# Replacements in a minibinder against a DUF7693 protein

The target is the DUF7693 domain-containing protein from Acaryochloris thomasi RCC1774.

Target sequence: MKSILKSLLLTQWQKSQKFSSERPDFNDPTLYSDTDLQHSHCQVGPREVAEVLRKMISGEKNAQAVFDTFFLSCVSGDLFDFTIDDYKISLFIDDPGTFDYIESVTIEGRRAAYGDWKVDPEFLLSEEEQNQFQMLLENL

Starting binder sequence: SRARRERIREIEQQLRENHRAFKEKRKAGRQRYQALRQQGVNDPAIDEQVDQLHEAMTEAYQAFRAERERLLALLAEAAQ

A model of the two together, with the target as the first chain:
Amino acid sequence: MKSILKSLLLTQWQKSQKFSSERPDFNDPTLYSDTDLQHSHCQVGPREVAEVLRKMISGEKNAQAVFDTFFLSCVSGDLFDFTIDDYKISLFIDDPGTFDYIESVTIEGRRAAYGDWKVDPEFLLSEEEQNQFQMLLENL
Amino acid sequence: SRARRERIREIEQQLRENHRAFKEKRKAGRQRYQALRQQGVNDPAIDEQVDQLHEAMTEAYQAFRAERERLLALLAEAAQ
């Protein structure tokens, strides 16, 4: 039932075709305070998430789509669900086949979402790592 | 039917508008964060403004998610 609704929504969203025109460069280490990277009120911190993404990039961990959906078929406003080993991750999609941000992460009952982080986890990755992440998502 | 298709189209437009509005707030929030941290790191006055910004972004995200879930439920009903 849920996958059928997602399939219908995916088709109906295809008209949203604008790419995100700008992505601020948050890779500058002088822009991050140690206190901003703490996760005092969430169970999964941004550093843990970034490290999981790095392990997907290196091949140490394996990624799989959770539903019968493809990352490249997602349109703006979709959530794309996938796993990196035991980590369950939801992404928002900005343009068709382009990830926007990590919406939530769940690992063995621990959960964190966008509103729990002062710094988005994906911005702890270098620009090259973000590009590699996008390229690997395109194979899901 | 034409009425069903028109209702679906209306809901889809609202979903796009809701997403666009949050995307603009997220972009503004990122720019504000960057500007604040350019003014100071480990500065208590700036830290307070970062905390206020984070609270505002959390509220915006919760509003966005609630409206999205409402619209998706309406879309499922319309698609029956």
């Amino acid at each position: 039932m849920k996958s059928i609704l997602k399939s219908l929504l995916l088709t109906q969203w295809q008209k949203s075709q604008k790419f995100s025109s700008e992505r601020p460069d948050f890779n500058d280490p002088t822009l991050y305070s140690d206190t901003d990277l703490q996760h005092s009120h969430c169970q999964v911190g941004p550093r843990e998430v970034a490290e999981v993404l790095r392990k997907m990039i290196s091949g140490e961990k394996n990624a799989q789509a959770v539903f019968d959906t493809f990352f490249l078929s997602c349109v703006s406003g979709d959530l794309f669900d996938f796993t990196i080993d035991d980590y369950k991750i939801s992404l928002f999609i900005d343009d068709p086949g382009t990830f926007d941000y990590i919406e939530s992460v769940t690992i063995e009952g621990r959960r964190a979402a966008y509103g729990d982080w002062k710094v988005d986890p994906e911005f702890l990755l270098s620009e090259e790592e973000q590009n590699q992440f996008q390229m690997l998502l395109e194979n899901l | 039917s034409r009425a069903r298709r028109e209702r679906i189209r209306e809901i889809e437009q609202q979903l796009r508008e809701n997403h666009r509005a949050f995307k603009e707030k997220r972009k503004a929030g990122r720019q504000r964060y960057q500007a604040l941290r350019q003014q100071g790191v480990n500065d208590p006055a700036i830290d307070e403004q970062v905390d206020q910004l984070h609270e505002a972004m959390t509220e915006a995200y919760q509003a966005f998610r609630a409206e999205r879930e409402r619209l998706l439920a309406l879309l499922a009903e319309a698609a029956q």

All structures and binding outcomes here are computed predictions, untested by experiment.

## F22Y/D51M/L75M

Q: How does the F22Y/D51M/L75M variant bind compared with the starting design?

A: It is predicted to bind more weakly, so the start remains the running best. In the start, binder Phe22 on helix 1 lies against target Tyr101 and Tyr114. On helix 2, binder Asp51 forms a salt bridge with target Lys118, while Leu75 has no consistent partner. Methionine cannot pair with a charge, which may matter, but the variant cannot be placed reliably and no replacement can be singled out.

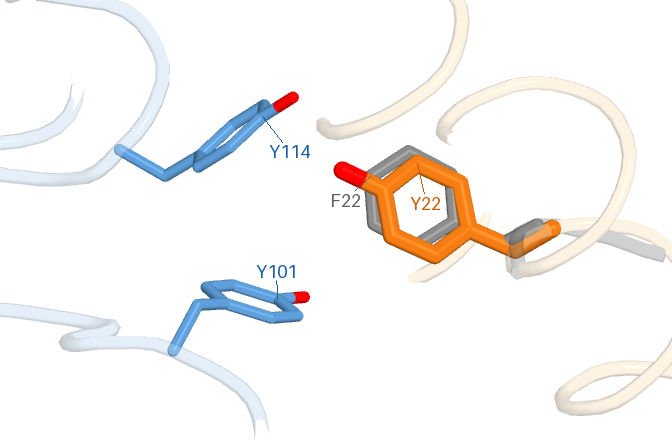
F22Y overlaid on the earlier pose, with the old side chain gray, the new one orange, and target Tyr101 and Tyr114 blue. Dashes in these pictures mark polar contacts in a single prediction; the description keeps to bonds found in a majority of the models.

## Q34M/R37L

Q: Does Q34M/R37L improve binding, or is it a liability?

A: It is a predicted liability and is dropped. On helix 1, binder Gln34 only grazes target Pro24, Phe26 and Leu31, whereas binder Arg37 rests on target Leu31 and pairs with Asp36. The variant has no dependable binding pose. Extra hydrophobic surface apparently fails to compensate for the polar groups removed.

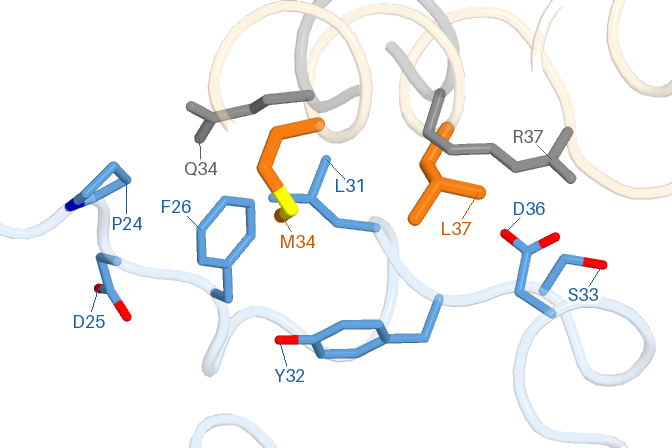
Q34M/R37L overlaid on the earlier pose, near target Pro24, Phe26, Leu31 and Asp36.

## R26Q/R37S

Q: Could R26Q/R37S cost the binder some of its grip?

A: Yes, the predicted grip loosens, and both arginines stay. Binder Arg26, on helix 1, forms salt bridges with target Asp100, Asp120 and Glu122 while lying against Tyr101 and Tyr114. Neutral glutamine cannot make those bridges, nor can serine replace the one to target Asp36. Losing two positive charges opposite acidic patches plausibly explains why no convincing complex emerges.

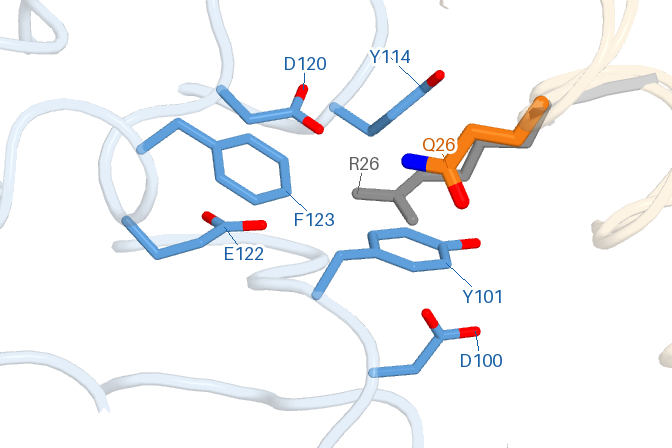
R26Q overlaid on the earlier pose, near target Asp100, Asp120 and Glu122.

## R37L

Q: Is R37L alone favourable or unfavourable for binding?

A: Unfavourable in the prediction, so it is discarded. This single replacement is enough to leave the binder's placement uncertain. Leucine could in principle still touch target Leu31, but it offers nothing to the carboxylate of target Asp36. That suggests binder Arg37 is valuable for its charge and reach.

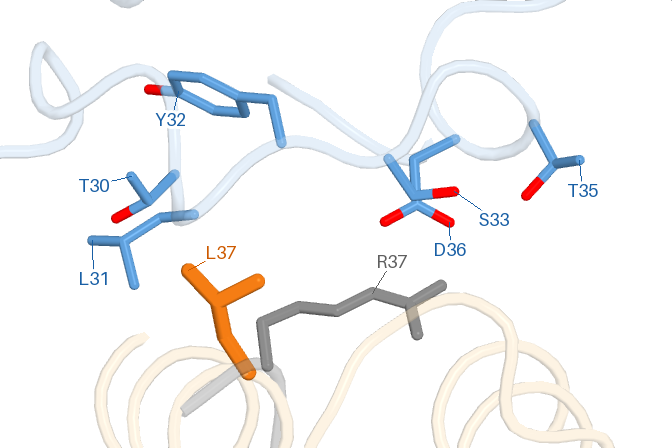
R37L overlaid on the earlier pose, near target Leu31, Ser33 and Asp36.

## R37T/Y61M

Q: Is the R37T/Y61M variant a better binder than the running best?

A: No, it is modelled as a poorer binder, with no reliable pose, and is set aside. Threonine removes the charge facing target Asp36. Binder Tyr61, on helix 2, hydrogen-bonds to target Glu103 and leans on Tyr114, and methionine has neither its hydroxyl nor its ring. Either loss could be responsible.

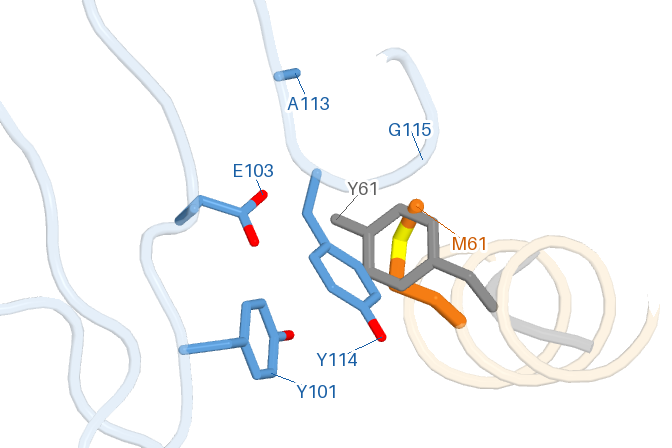
Y61M with target Tyr101, Glu103 and Tyr114.

## K23H

Q: After K23H, does binding to the target go down?

A: No, predicted binding rises sharply, and this variant becomes the running best. Binder Lys23, on helix 1, forms a salt bridge with target Asp94, whereas histidine hydrogen-bonds to target Asp100. One turn away, binder His19 gains a hydrogen bond to the backbone of target Ile93. The two new bonds may seat this stretch of helix better in its present surroundings.

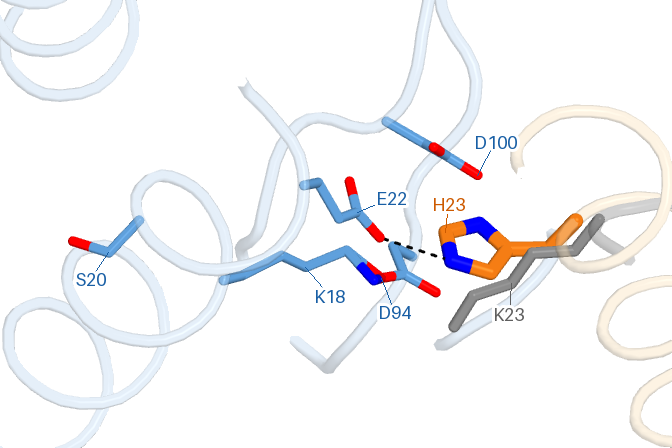
K23H with target Asp94 and Asp100.

## R26T/H54V

Q: How does the R26T/H54V variant bind compared with the running best?

A: It is predicted to bind far more weakly and is not kept. Threonine removes the charge that binder Arg26 presents to three target carboxylates. Binder His54, on helix 2, hydrogen-bonds to the backbone of target Gly115 and Trp117 and touches Lys118. Valine's side chain cannot make such bonds. Both newcomers are also beta-branched, which helices tend to disfavour, and the complex is left unresolved.

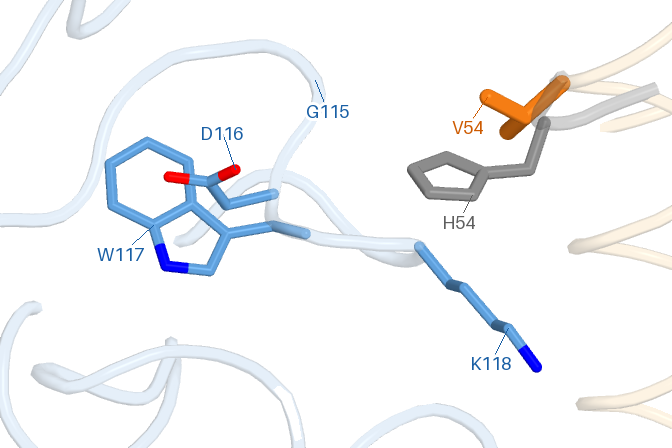
H54V overlaid on the earlier pose, near target Gly115, Trp117 and Lys118.

## R20N/R26Y/F64V

Q: Does R20N/R26Y/F64V improve binding, or is it a liability?

A: It is a severe predicted liability, so the running best stands. Binder Arg20, on helix 1, has no lasting contact. Tyrosine at binder position 26 supplies bulk without arginine's charge, and valine shrinks binder Phe64, which meets target Phe92 from helix 2. These last two changes are the likelier causes, though there is no trustworthy pose to confirm it.

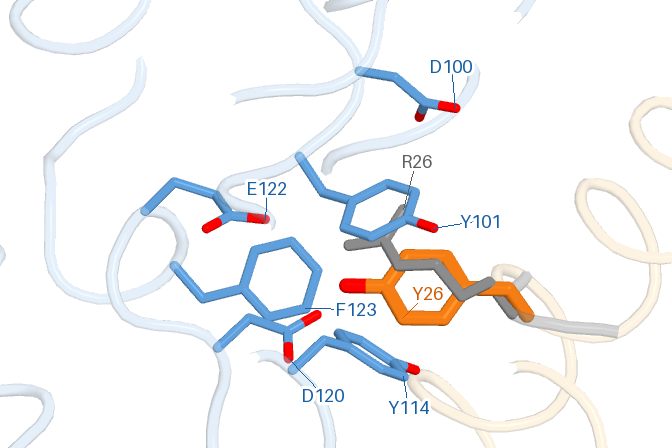
R26Y overlaid on the earlier pose, near target Asp100, Tyr101, Tyr114 and Glu122.

## Q34D/T58R

Q: Could Q34D/T58R cost the binder some of its grip?

A: No, the computed grip tightens, and both replacements join His23 in the running best. Binder Asp34 gives up glutamine's glancing contact with target Pro24 and Phe26. On helix 2, binder Arg58 still touches target Gly115 but loses threonine's hydrogen bond to its backbone. These contacts do not explain the gain, and neither replacement can take sole credit.

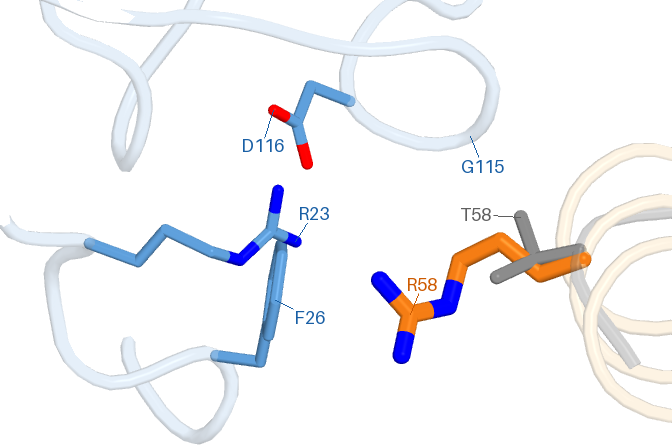
T58R near target Gly115 and Asp116, with the old binder overlaid on the new pose.

## H19R

Q: Is H19R favourable or unfavourable for binding?

A: Strongly unfavourable, by prediction, so the running best is unchanged. Binder His19 touches target Gly77 and bonds to the backbone of Ile93. Arginine trades that bond for a salt bridge with target Asp94 and lies along Ser76, Gly77 and Phe92. The binder also shifts, and its Arg68, on helix 2, leaves target Leu79. In this setting, the losses may outweigh the attractive new contacts.

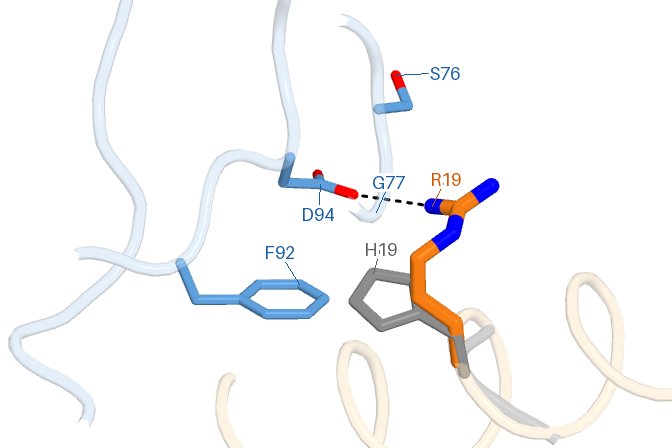
H19R near target Ser76, Gly77, Phe92 and Asp94, with the old binder overlaid on the new pose.

## H19R/H23K/R65W

Q: Is the H19R/H23K/R65W variant a better binder than the running best?

A: Yes, it is predicted to be the better binder, and all three replacements carry forward. Binder Arg19 makes the same contacts as it does alone. Restored Lys23 pairs with target Asp94 and Asp95, giving up histidine's bond to Asp100. On helix 2, binder Trp65 exchanges arginine's salt bridge with target Glu103 for packing against Leu79, Phe92 and Glu103.

As the pose adjusts, binder Tyr61 gains packing against target Glu103 and Gly115, binder Arg26 loses target Asp120 and Glu122, and binder Arg68 loses target Leu79. Tryptophan may cover the hydrophobic patch that Arg68 partly vacates, but its effect cannot be separated from that of Lys23. A replacement that hurts alone can evidently belong to a helpful combination.

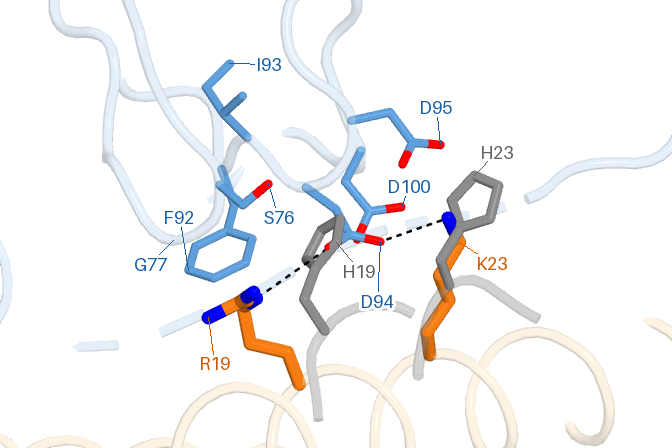
H19R/H23K with target Phe92, Asp94, Asp95 and Asp100.

## R37S/D51W/L75V

Q: After R37S/D51W/L75V, does binding go down?

A: Yes, predicted binding falls steeply, and the variant is rejected. It removes the binder's salt-bridge partners for both target Asp36 and Lys118, and no credible pose remains. Binder Leu75 only brushes target Leu9, so the lost charges or tryptophan's bulk seem the likelier causes.

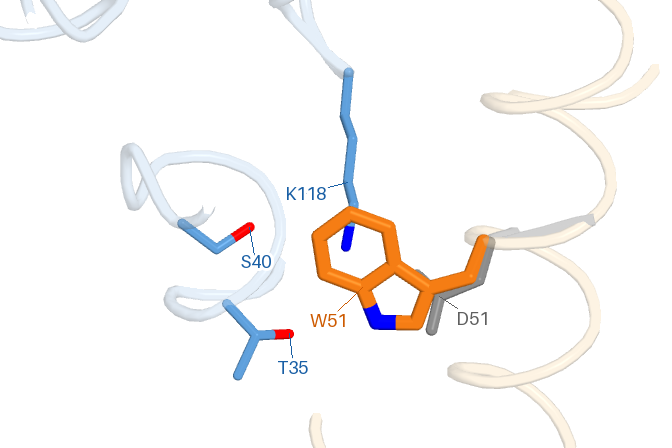
D51W overlaid on the earlier pose, near target Thr35, Ser40 and Lys118.

## R37Q/L75E/A76I

Q: How does the R37Q/L75E/A76I variant bind compared with the running best?

A: It is expected to bind much more weakly and is dropped. Binder Leu75 and Ala76, near the end of helix 2, have little or no target contact. Glutamine at position 37 is polar but lacks the charge to pair with target Asp36. The uncertain pose echoes R37L, although the other replacements may contribute.

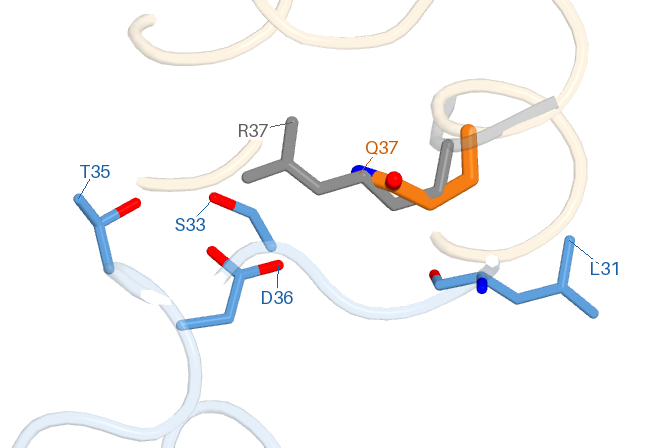
R37Q overlaid on the earlier pose, near target Leu31 and Asp36.

## K23E/R58W/A79S

Q: Does K23E/R58W/A79S improve binding, or is it a liability?

A: It is a major liability in the prediction and is not adopted. Binder Arg58 now hardly reaches target Gly115, and binder Ala79, at the end of helix 2, has no regular partner. Glutamate at binder position 23 would face target Asp94 and Asp95 with a like charge. Repulsion is a reasonable inference, though the variant cannot be positioned with confidence.

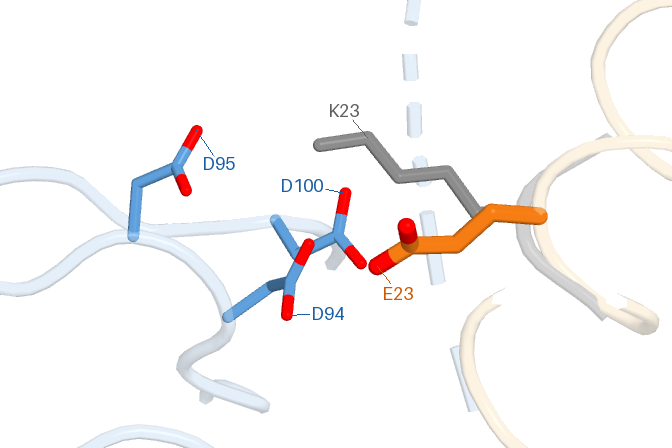
K23E overlaid on the earlier pose, near target Asp94, Asp95 and Asp100.

## Q38E

Q: Could Q38E cost the binder some of its grip?

A: No, the modelled grip stays about as before, and the running best keeps Gln38. Neither side chain at this helix 1 position engages the target consistently. The pose moves, bringing binder Tyr61 against target Phe26 and binder Trp65 against target Arg23, but these added contacts bring no clear benefit.

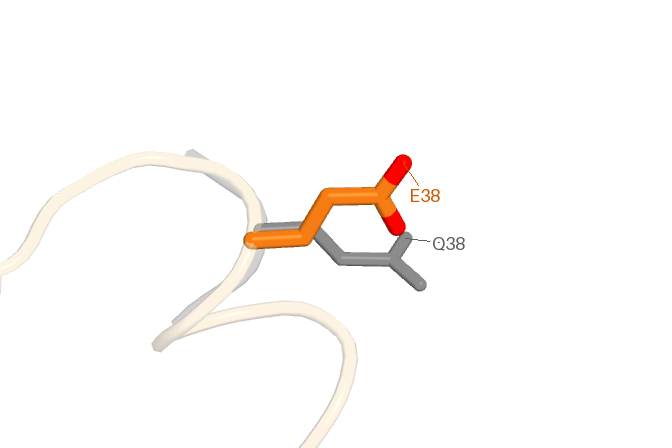
Q38E with the old binder overlaid on the new pose and no target residue close enough to draw.

## F22V/R30F

Q: Is F22V/R30F favourable or unfavourable for binding?

A: It is predicted to be very unfavourable and is discarded. Valine removes the ring that meets target Tyr101 and Tyr114. Binder Arg30, on helix 1, hydrogen-bonds to target Tyr32 and rests against Phe123, and phenylalanine could offer only the packing. Either change might account for the lack of a dependable pose.

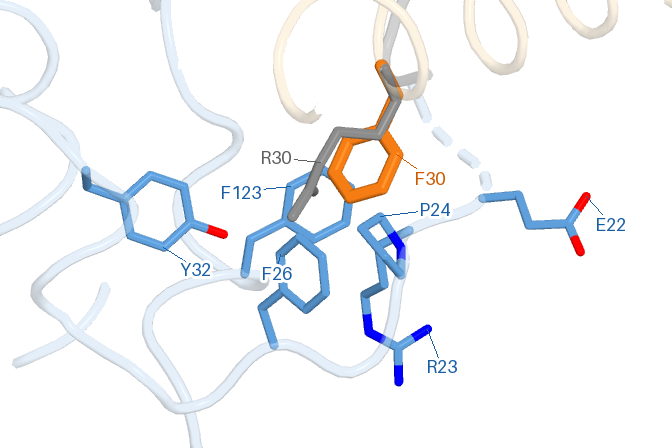
R30F overlaid on the earlier pose, near target Phe26, Tyr32 and Phe123.

## K23R/R30M/L72I

Q: Is the K23R/R30M/L72I variant a better binder than the running best?

A: No, it is computed to be far poorer and is set aside. Binder Arg23 preserves the bridges to target Asp94 and Asp95. Binder Met30 lies against target Phe26 and Phe123 but loses the bond to Tyr32. On helix 2, binder Ile72 loses leucine's faint contact with target Trp13. Removing the polar tip of Arg30 is a plausible cause, but three changes and a shifted pose leave this open.

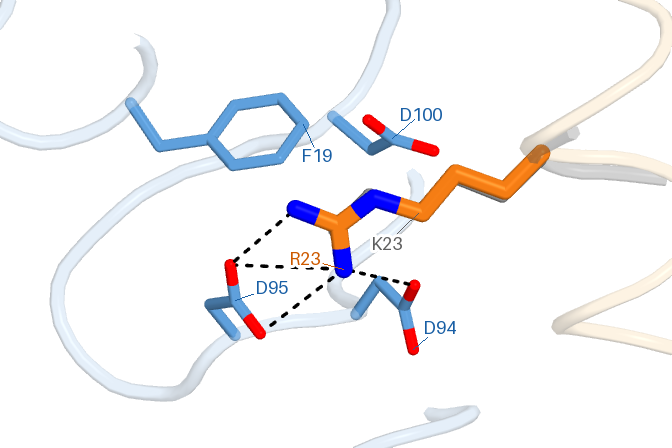
K23R with target Asp94, Asp95 and Asp100.

## R26I

Q: After R26I, does binding go down?

A: Yes, predicted binding drops greatly, so Arg26 stays. In the running best, this binder residue pairs with target Asp100 and lies against Tyr101 and Tyr114. Isoleucine alone leaves the complex without a reliable arrangement. The site appears to need a long side chain with a positive tip, consistent with the glutamine, threonine and tyrosine variants.

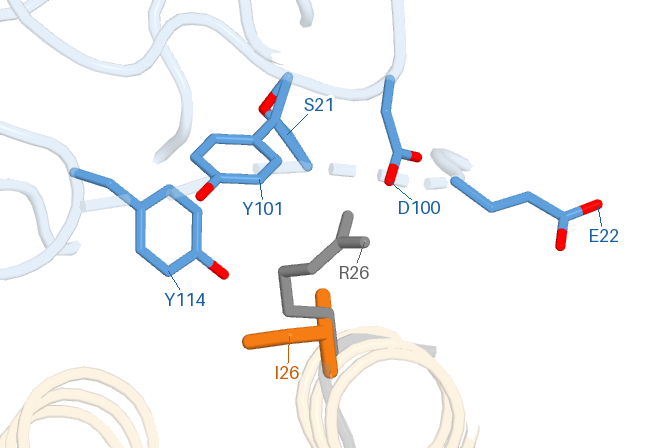
R26I overlaid on the earlier pose, near target Asp100, Tyr101 and Tyr114.

## R30K/Y61F/A73N

Q: How does the R30K/Y61F/A73N variant bind compared with the running best?

A: It is predicted to bind far more weakly and is not kept. Binder Lys30 still touches target Phe123 but loses the bond to Tyr32. Binder Phe61 meets target Arg23, Tyr101 and Tyr114 but has no hydroxyl for Glu103. Binder Asn73, on helix 2, loses a marginal contact with target Trp13.

In the altered pose, binder Arg26 gains bonds to target Tyr114 and Asp120, while binder His54 loses its bond to target Trp117. Even conservative replacements seem costly when they remove hydrogen bonds, though none is isolated here.

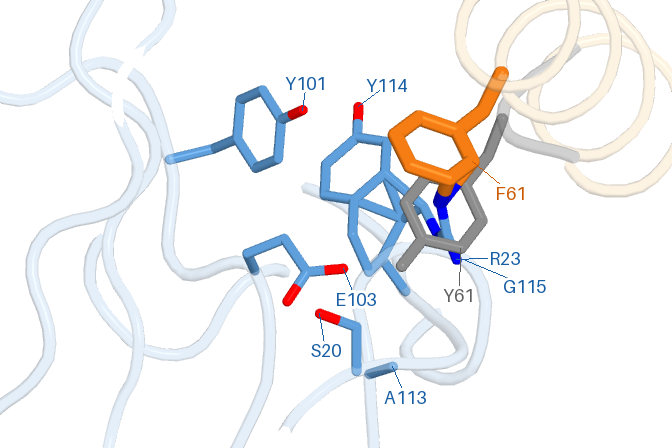
Y61F with target Arg23, Tyr101, Glu103 and Tyr114.

## What this target wants from a binder

The overall best design carries H19R/Q34D/T58R/R65W, with Lys23 restored, and is predicted to bind far better than the start.

Final sequence: SRARRERIREIEQQLRENRRAFKEKRKAGRQRYDALRQQGVNDPAIDEQVDQLHEAMREAYQAFWAERERLLALLAEAAQ

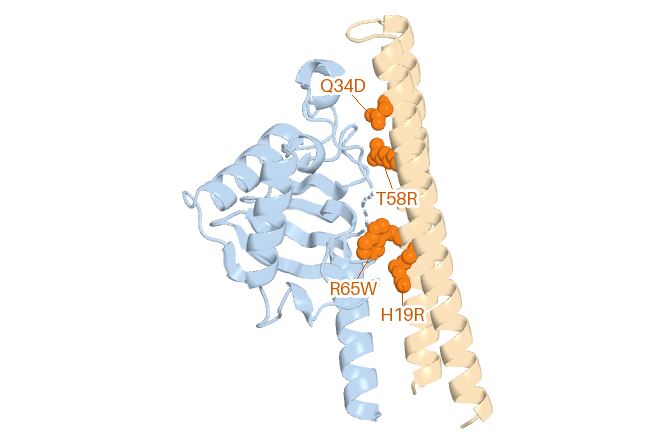
The final complex, with the target pale blue, the binder pale orange and side chains that differ from the start as orange spheres.

On helix 1, the predictions favour long, positive side chains facing the target's aspartates. Single replacements give the clearest support to binder Arg26, opposite target Asp100, and binder Arg37, opposite target Asp36. Near target Asp94, the preference depends on context: histidines at binder positions 19 and 23 do well together, while Arg19 does well only in the combination with Lys23 and Trp65.

The favoured design also sets aromatic rings against the target's own: binder Phe22 on target Tyr101 and Tyr114, binder Tyr61 on target Tyr114, and binder Phe64 and Trp65 on target Phe92. Combined replacements suggest preserving the polar links from binder Arg30, Asp51, His54 and Tyr61 to target Tyr32, Lys118, the Gly115 and Trp117 backbone, and Glu103, respectively.

The predictions argue against neutralising binder Arg26 or Arg37 and, less directly, against placing an acid at position 23, shrinking the interface rings or removing their neighbours' hydrogen-bonding groups.